Researcher: The target is an archaeal (Fe-S)-binding protein, or possibly one domain of it: MIKKMSVETENTKREIKEIIDKCVKCGLCRELCPVLKVVREEGYSPRGKVVMFENDVFEKIVYDCTLCKACEKSCPANLKLCSAFIKAREILVKQKREPHEARDIMKNIEKTGNPYGVKEETD

The starting design is a 67-residue minibinder: SNKRMIMMRILQKMLQNPPSKLSKKERREMVREHIREGGREMFREMRKFAKQGKSLDEFIEYVLNLN

Structure prediction before any mutation:
Amino acid sequence: MIKKMSVETENTKREIKEIIDKCVKCGLCRELCPVLKVVREEGYSPRGKVVMFENDVFEKIVYDCTLCKACEKSCPANLKLCSAFIKAREILVKQKREPHEARDIMKNIEKTGNPYGVKEETD
Amino acid sequence: SNKRMIMMRILQKMLQNPPSKLSKKERREMVREHIREGGREMFREMRKFAKQGKSLDEFIEYVLNLN
């Protein structure tokens, strides 16, 4: 019997592949990517991440994306690239490989009602 | 929609300047600013997700799919 977590991970991978299916690797998404301008490594580019996802490679670099959607606006195939990046982060969460800051935000909001962990009256 | 755009703006600011990079004073100011932008409802919805054991990214995906 397939574990629920394994089935959910495979469904998420399928959703990512559907989003990127029509990518022709033209590279236009690279031009305005603010992360690529700083890091200057193809793996940090939107196109580089698409190639990684096609090969079932999901790494913490997806958390460097600012979700600004510049890549989506420049994409001639109108791909929802930021949706794919968010789904890739979900794969990392399912694998417990997400950065601790993302985990801490959810702990803060549960504990205090805000994502920054600031208590209203006790400090 | 307006709700989705407000929430995504707040989420982007939060991801660009996570709590670990901010002093306590700066974190208080960020909370006030987000509430001024209409973020109180977003915080309540986030808290529901957190209490259900859901991740920040599950909440972000929910926001991306709002009308």

Where do they meet?

Modeller: The binder's second and third helices gather around the target's N114, P115 and Y116 loop and nearby I109. Its fourth helix lies along target I86, R89 and E90. All structures here, and all verdicts on binding, are computed rather than measured.

Researcher: Is K24H/R27F/R47I in the binder favourable or unfavourable?

Modeller: Strongly unfavourable, by prediction. No reliable pose emerges. Binder K24 has no steady contact, but R27 hydrogen-bonds to the backbone of target Y116, and R47 to that of I109 and E110. Neither replacement side chain can do that, though the cause is not isolated.

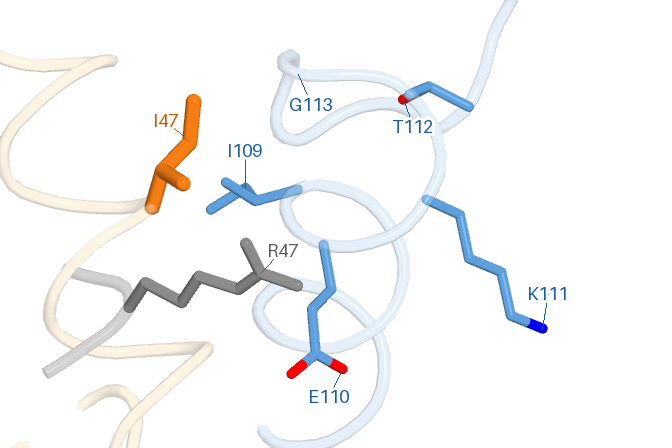
R47I beside target I109, E110 and G113, with the old side chain gray, the new one orange and target residues blue. Each close-up shows one of several predicted models, with close polar atoms joined by dashes; a bond that most other predictions lack is treated as absent in the text.

Researcher: Would I35R/D57N bind better or worse than the starting design?

Modeller: Better, the prediction says, so it becomes the working design. Binder I35 has no steady partner, whereas R35 forms salt bridges with target E120 and D123. N57 gives up aspartate's salt bridge to target R89 but hydrogen-bonds to E90 as well as Y63. A neutral amide may suit a spot flanked by both charges.

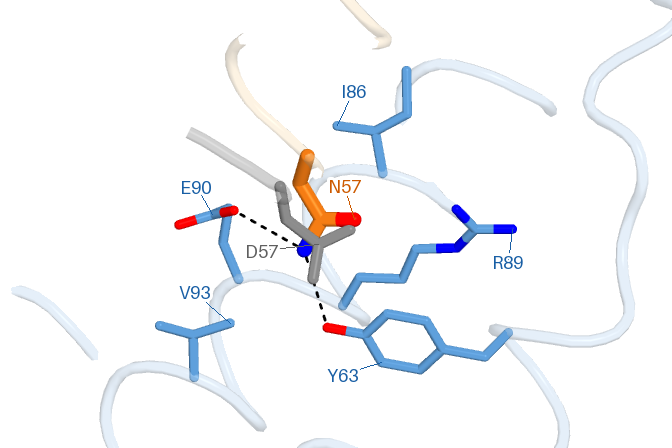
D57N among target Y63, R89 and E90.

Researcher: Is H34L/N57Q expected to enhance or reduce affinity?

Modeller: Expected to reduce it. Binder H34 hydrogen-bonds to target Y116, which leucine only grazes. The longer Q57 still meets target R89 and E90, but without the hydrogen bonds to Y63 and E90. Either loss could matter.

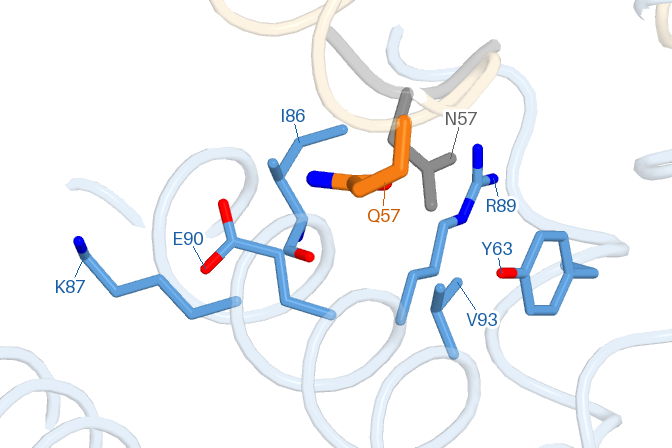
N57Q among target Y63, R89 and E90.

Researcher: Is Q12W/L56P favourable?

Modeller: It is predicted to be unfavourable. Binder W12 meets target T66 just as glutamine does. L56 nestles against target A102, I105 and M106, while proline reaches only M106 and may also strain the binder's fourth helix.

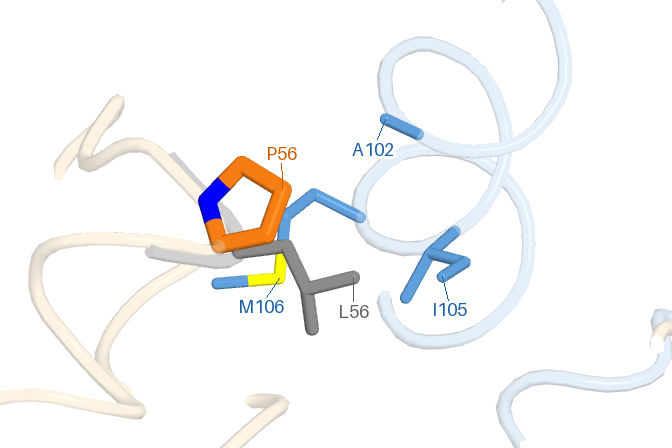
L56P beside target A102, I105 and M106.

Researcher: Would M14A/E58F bind better or worse?

Modeller: Worse than the working design, as modelled. Binder A14 keeps methionine's partners, target I105, P115 and Y116, but presumably fills the space less well. F58 removes a like-charge pairing with target E90, yet offers little contact in return.

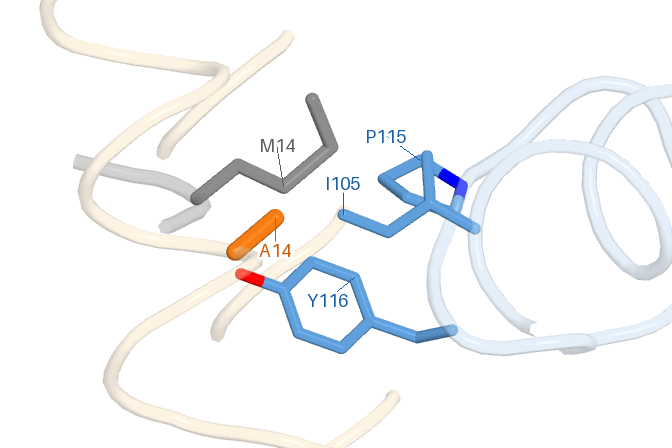
M14A beside target I105, P115 and Y116.

Researcher: What should R35N/N57K do to affinity?

Modeller: It is expected to reduce it sharply, and the binder can no longer be placed reliably. Asparagine cannot form binder R35's salt bridges to target E120 and D123. Lysine replaces the amide that bonds to target Y63 and E90, and might be repelled by R89.

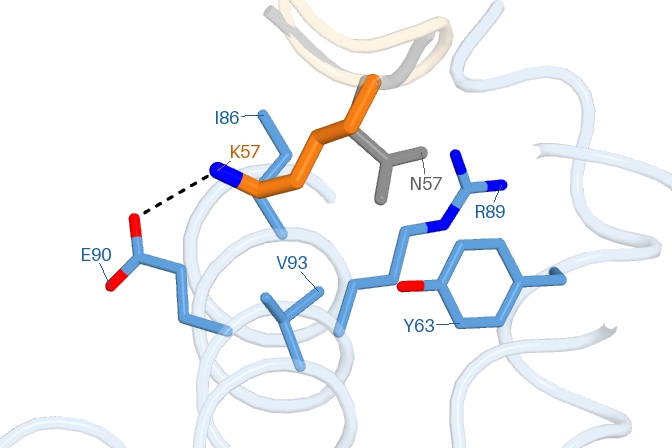
N57K near target Y63, R89 and E90.

Researcher: Is R28A/F43Y/K54R favourable or unfavourable?

Modeller: Neither; it looks neutral in the prediction, and is not kept. Binder Y43 covers target I109, N114 and P115 as phenylalanine does. A28 largely lets go of target V118, and binder position 54 only brushes target M106 with either side chain.

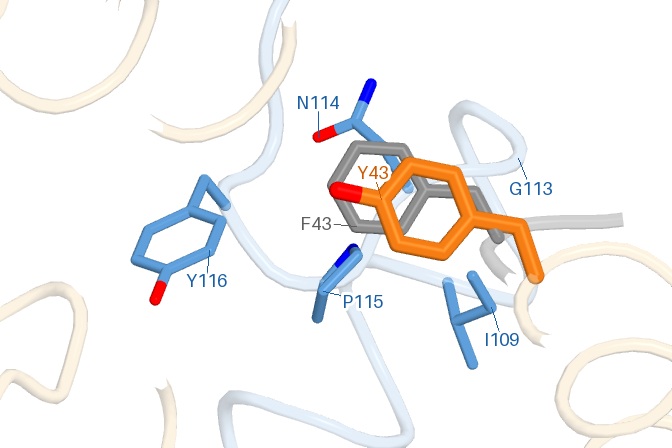
F43Y beside target I109, N114 and P115.

Researcher: How would V31K/N57R compare with the working design?

Modeller: It is predicted to bind far worse, with no dependable pose. Binder V31 rests against target N114, Y116 and V118, where a long charged chain may fit poorly. Arginine, like lysine, swaps the hydrogen-bonding amide at 57 for a positive charge near target R89.

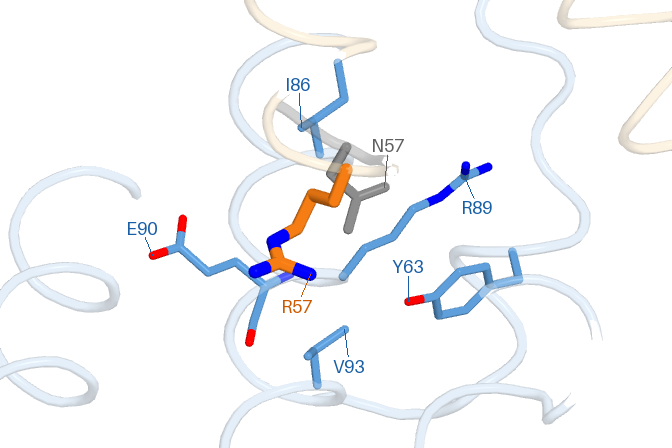
N57R near target Y63, R89 and E90.

Researcher: Is K25E/N57D enhancing or reducing?

Modeller: Expected to be reducing. Binder D57 regains the salt bridge to target R89 and keeps the hydrogen bond to Y63, but loses the one to E90. Binder position 25 has no steady contact either way, which points to a preference for asparagine at 57 without proving it.

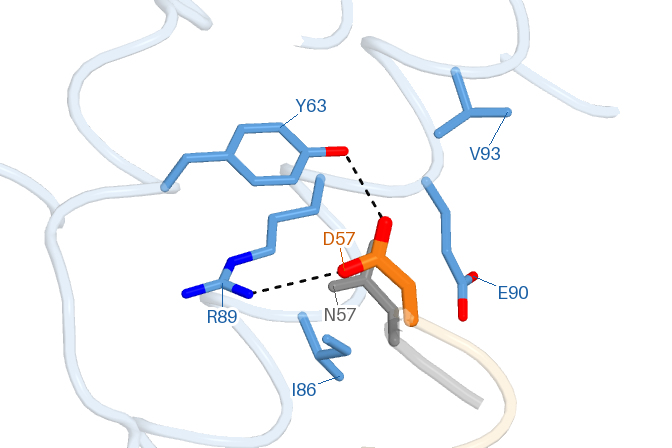
N57D among target Y63, I86, R89 and E90.

Researcher: Is Q12N/N57R favourable?

Modeller: It is computed to be very unfavourable, and the pose becomes uncertain. Binder Q12, which touches target T66, is merely shortened. Every variant with lysine or arginine at 57 has lost its pose, whatever accompanies it, so a long cation beside target R89 is the likelier cause.

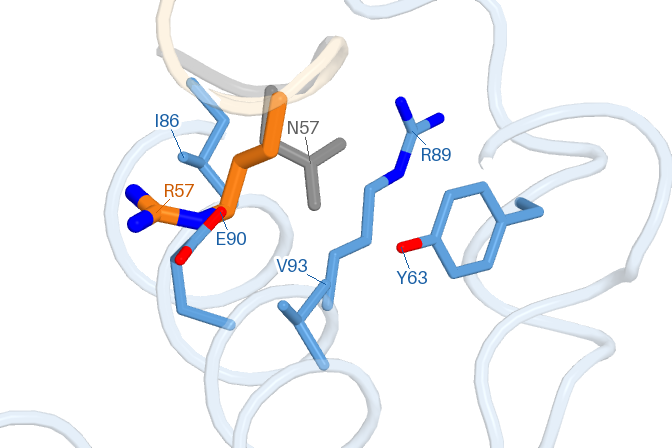
N57R near target Y63, R89 and E90, with the variant laid onto the earlier design's pose.

Researcher: Would R27K/F43W/A50L bind better or worse?

Modeller: Worse, according to the prediction. Binder K27 stays against target Y116. W43 keeps target N114 and P115 but loses I109, which L50 picks up alongside M106 and E110. Binder R47 also loses contact with target E110, so enlarging both 43 and 50 may crowd this patch.

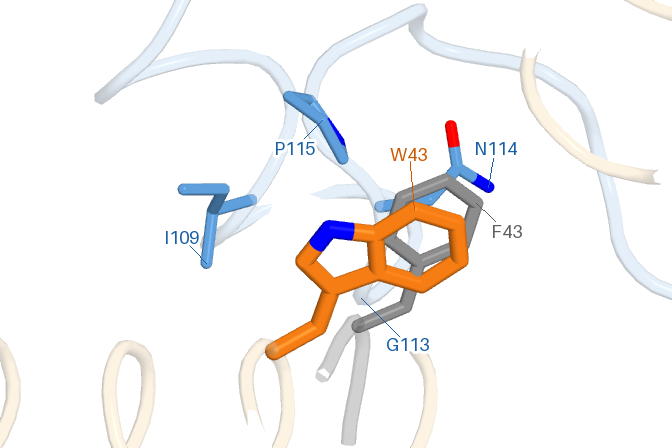
F43W beside target I109, N114 and P115.

Researcher: What is expected for affinity with M14R/M30K/S55V?

Modeller: A reduction. Binder R14 gains a hydrogen bond to target Y116 but leaves P115, and K30 still lies against Y116. V55 cannot make serine's hydrogen bond to target E90. Putting charges in place of methionines around a largely nonpolar patch may be costly too.

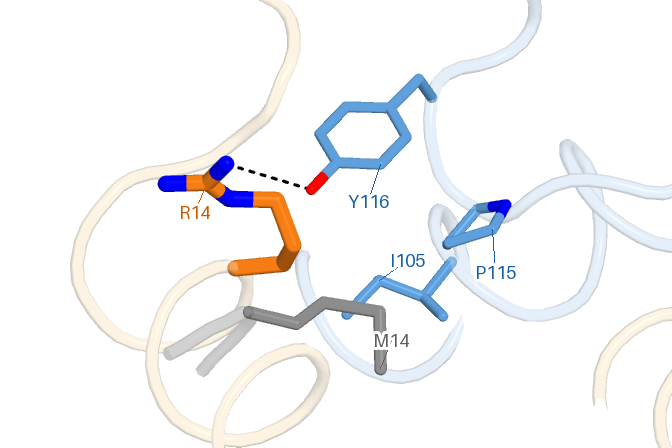
M14R beside target I105, P115 and Y116.

Researcher: Is R27K/R47M favourable or unfavourable?

Modeller: Neither, by prediction, so the working design stands. Binder K27 touches target V118 as well as Y116. M47 loses arginine's hydrogen bonds to the backbone of target I109, E110 and K111, but still lies along I109 and E110. Those bonds therefore seem dispensable here.

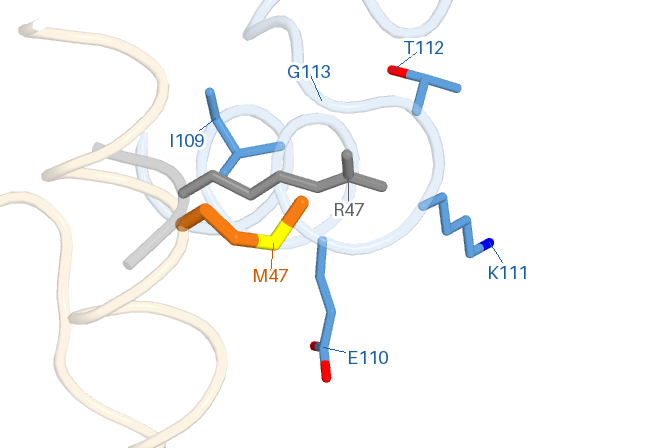
R47M beside target I109, E110 and K111.

Researcher: Would F43W/I60Q bind better or worse?

Modeller: About the same, as modelled, and it is not adopted. This time binder W43 retains target I109, N114 and P115, so tryptophan can evidently fit. Q60 adds a hydrogen bond to target R89, which isoleucine scarcely reaches, while binder S55 and N57 lose theirs to target E90 and Y63 respectively.

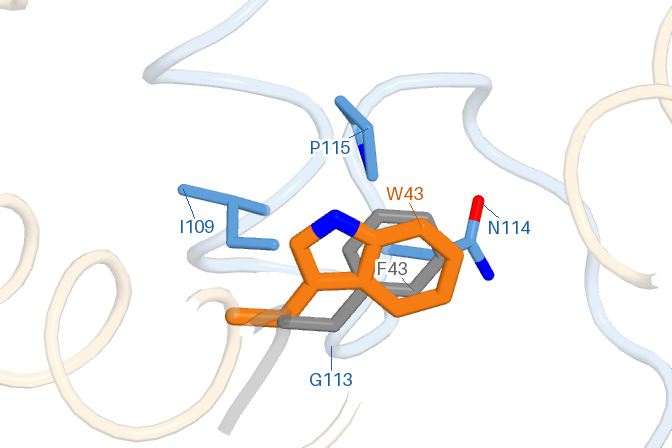
F43W beside target I109, N114 and P115.

Researcher: Is R40K/L64I enhancing or reducing?

Modeller: Expected to be enhancing, and it becomes the working design. Binder R40 only skims target D123, and lysine has no steady contact. Binder position 64 shifts from target L67 to K69 and I86, while N57 trades its hydrogen bond to target Y63 for one to the I86 backbone. The branched isoleucine may seat the fourth helix better, though its effect is not isolated.

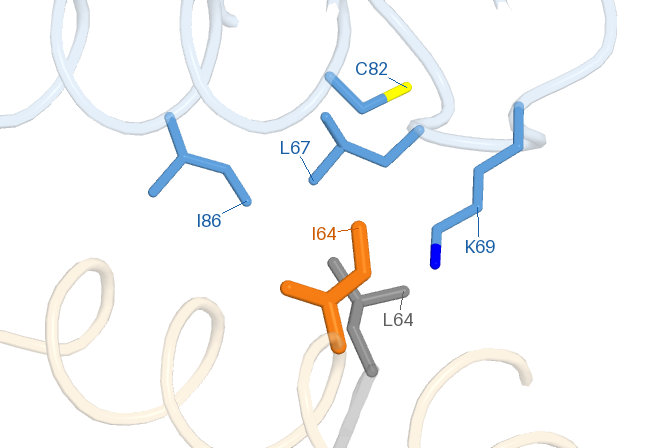
L64I among target L67, K69 and I86.

Researcher: Is N17S/H34M/I60W favourable?

Modeller: Favourable, the prediction says, and all three are carried forward. Binder N17 hardly meets target Y116, whereas S17 makes a backbone hydrogen bond to it. M34 gives up histidine's hydrogen bond but stays against Y116, as leucine did not. W60 rests on target L67, which isoleucine only brushes. Fuller nonpolar contact may help, but the credit cannot be divided.

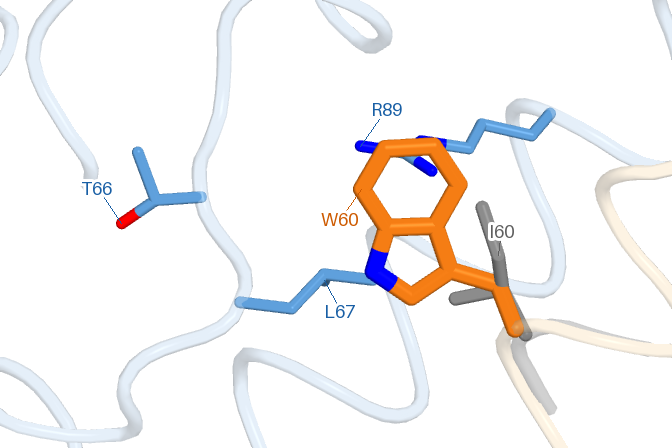
I60W near target T66, L67 and R89.

Researcher: Would P19I/F43I bind better or worse?

Modeller: It is predicted to bind worse. Binder I19 keeps target Y116 but loses proline's contact with I105. I43 only grazes target G113 and P115, where phenylalanine covers I109, N114 and P115. That surface seems to need a broad ring.

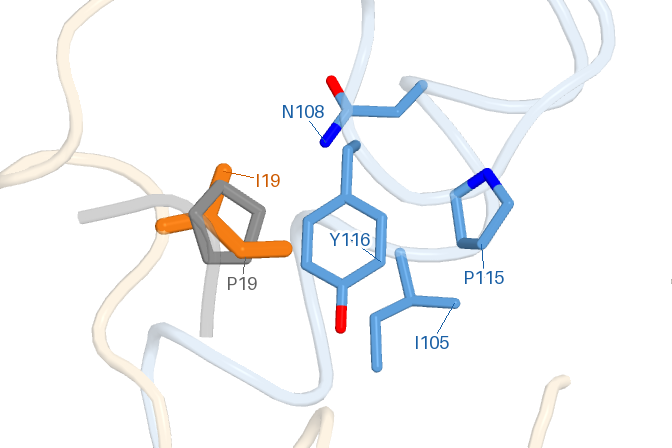
P19I near target I105, P115 and Y116.

Researcher: What should M46R/F49Y/S55D do to affinity?

Modeller: A large reduction is expected, with no trustworthy pose. Binder M46 lies against target I109 and S55 against V93, while F49 scarcely meets M106. Charges beside those nonpolar residues could be costly, and D55 might also be repelled by target E90.

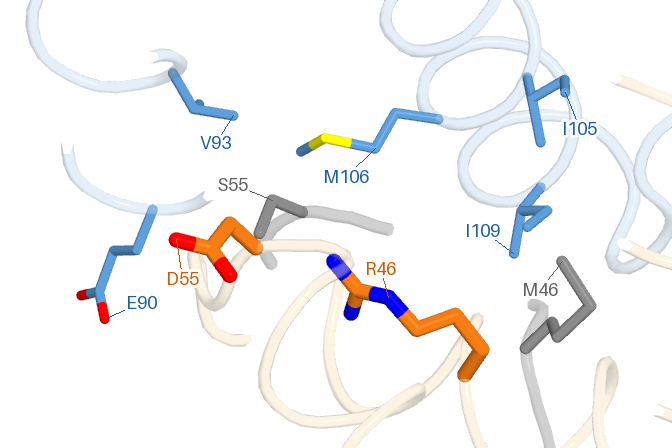
S55D and M46R near target E90, V93 and I109.

Researcher: Is M8R/F49W favourable or unfavourable?

Modeller: Unfavourable, as computed. Binder M8 lies against target L67; arginine instead touches C68 and hydrogen-bonds to the T66 backbone. W49 stays at the fringe of target M106. Binder N57 and E61 also lose their hold on target I86, so the new hydrogen bond may not repay the contacts lost.

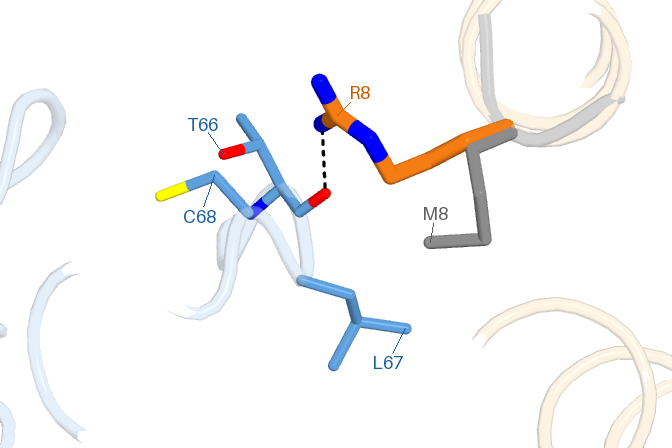
M8R beside target T66, L67 and C68.

Researcher: Which design is best overall?

Modeller: The one carrying N17S/H34M/I35R/R40K/D57N/I60W/L64I. It is predicted to bind far better than the start, with a confidently modelled interface. Its sequence is: SNKRMIMMRILQKMLQSPPSKLSKKERREMVREMRREGGKEMFREMRKFAKQGKSLNEFWEYVINLN

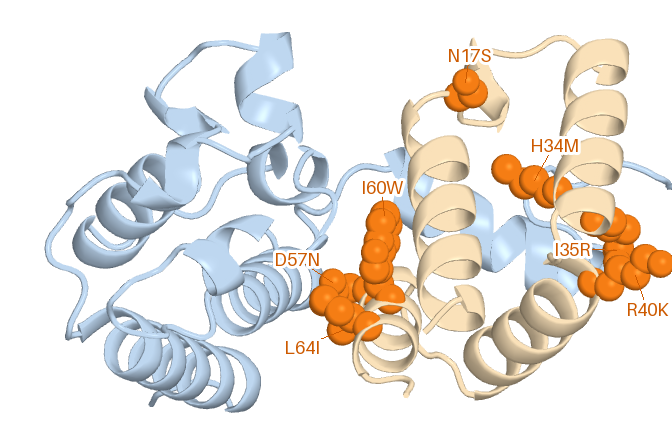
The whole final complex, with the target pale blue, the binder pale orange and side chains that differ from the start as orange spheres.

Researcher: What does this target want from a binder?

Modeller: The predictions favour mostly nonpolar cover around target I105, I109, P115 and Y116, supplied by binder M14, P19, M30, V31, M34, M46 and an aromatic ring at 43. They favour leucine at binder 56 against target A102, I105 and M106, and hydrophobic M8, W60 and I64 around target L67. Among polar groups, they favour binder R35 opposite target E120, and a small neutral amide at 57 beside target R89 and E90. A long side chain at binder 47, arginine or methionine, suits target I109 and E110.

They argue most consistently against lysine or arginine at binder 57. Charges on the nonpolar contacts, proline at 56, and smaller side chains at 14 or 43 also look best avoided. Since every variant combines substitutions, each preference remains an inference.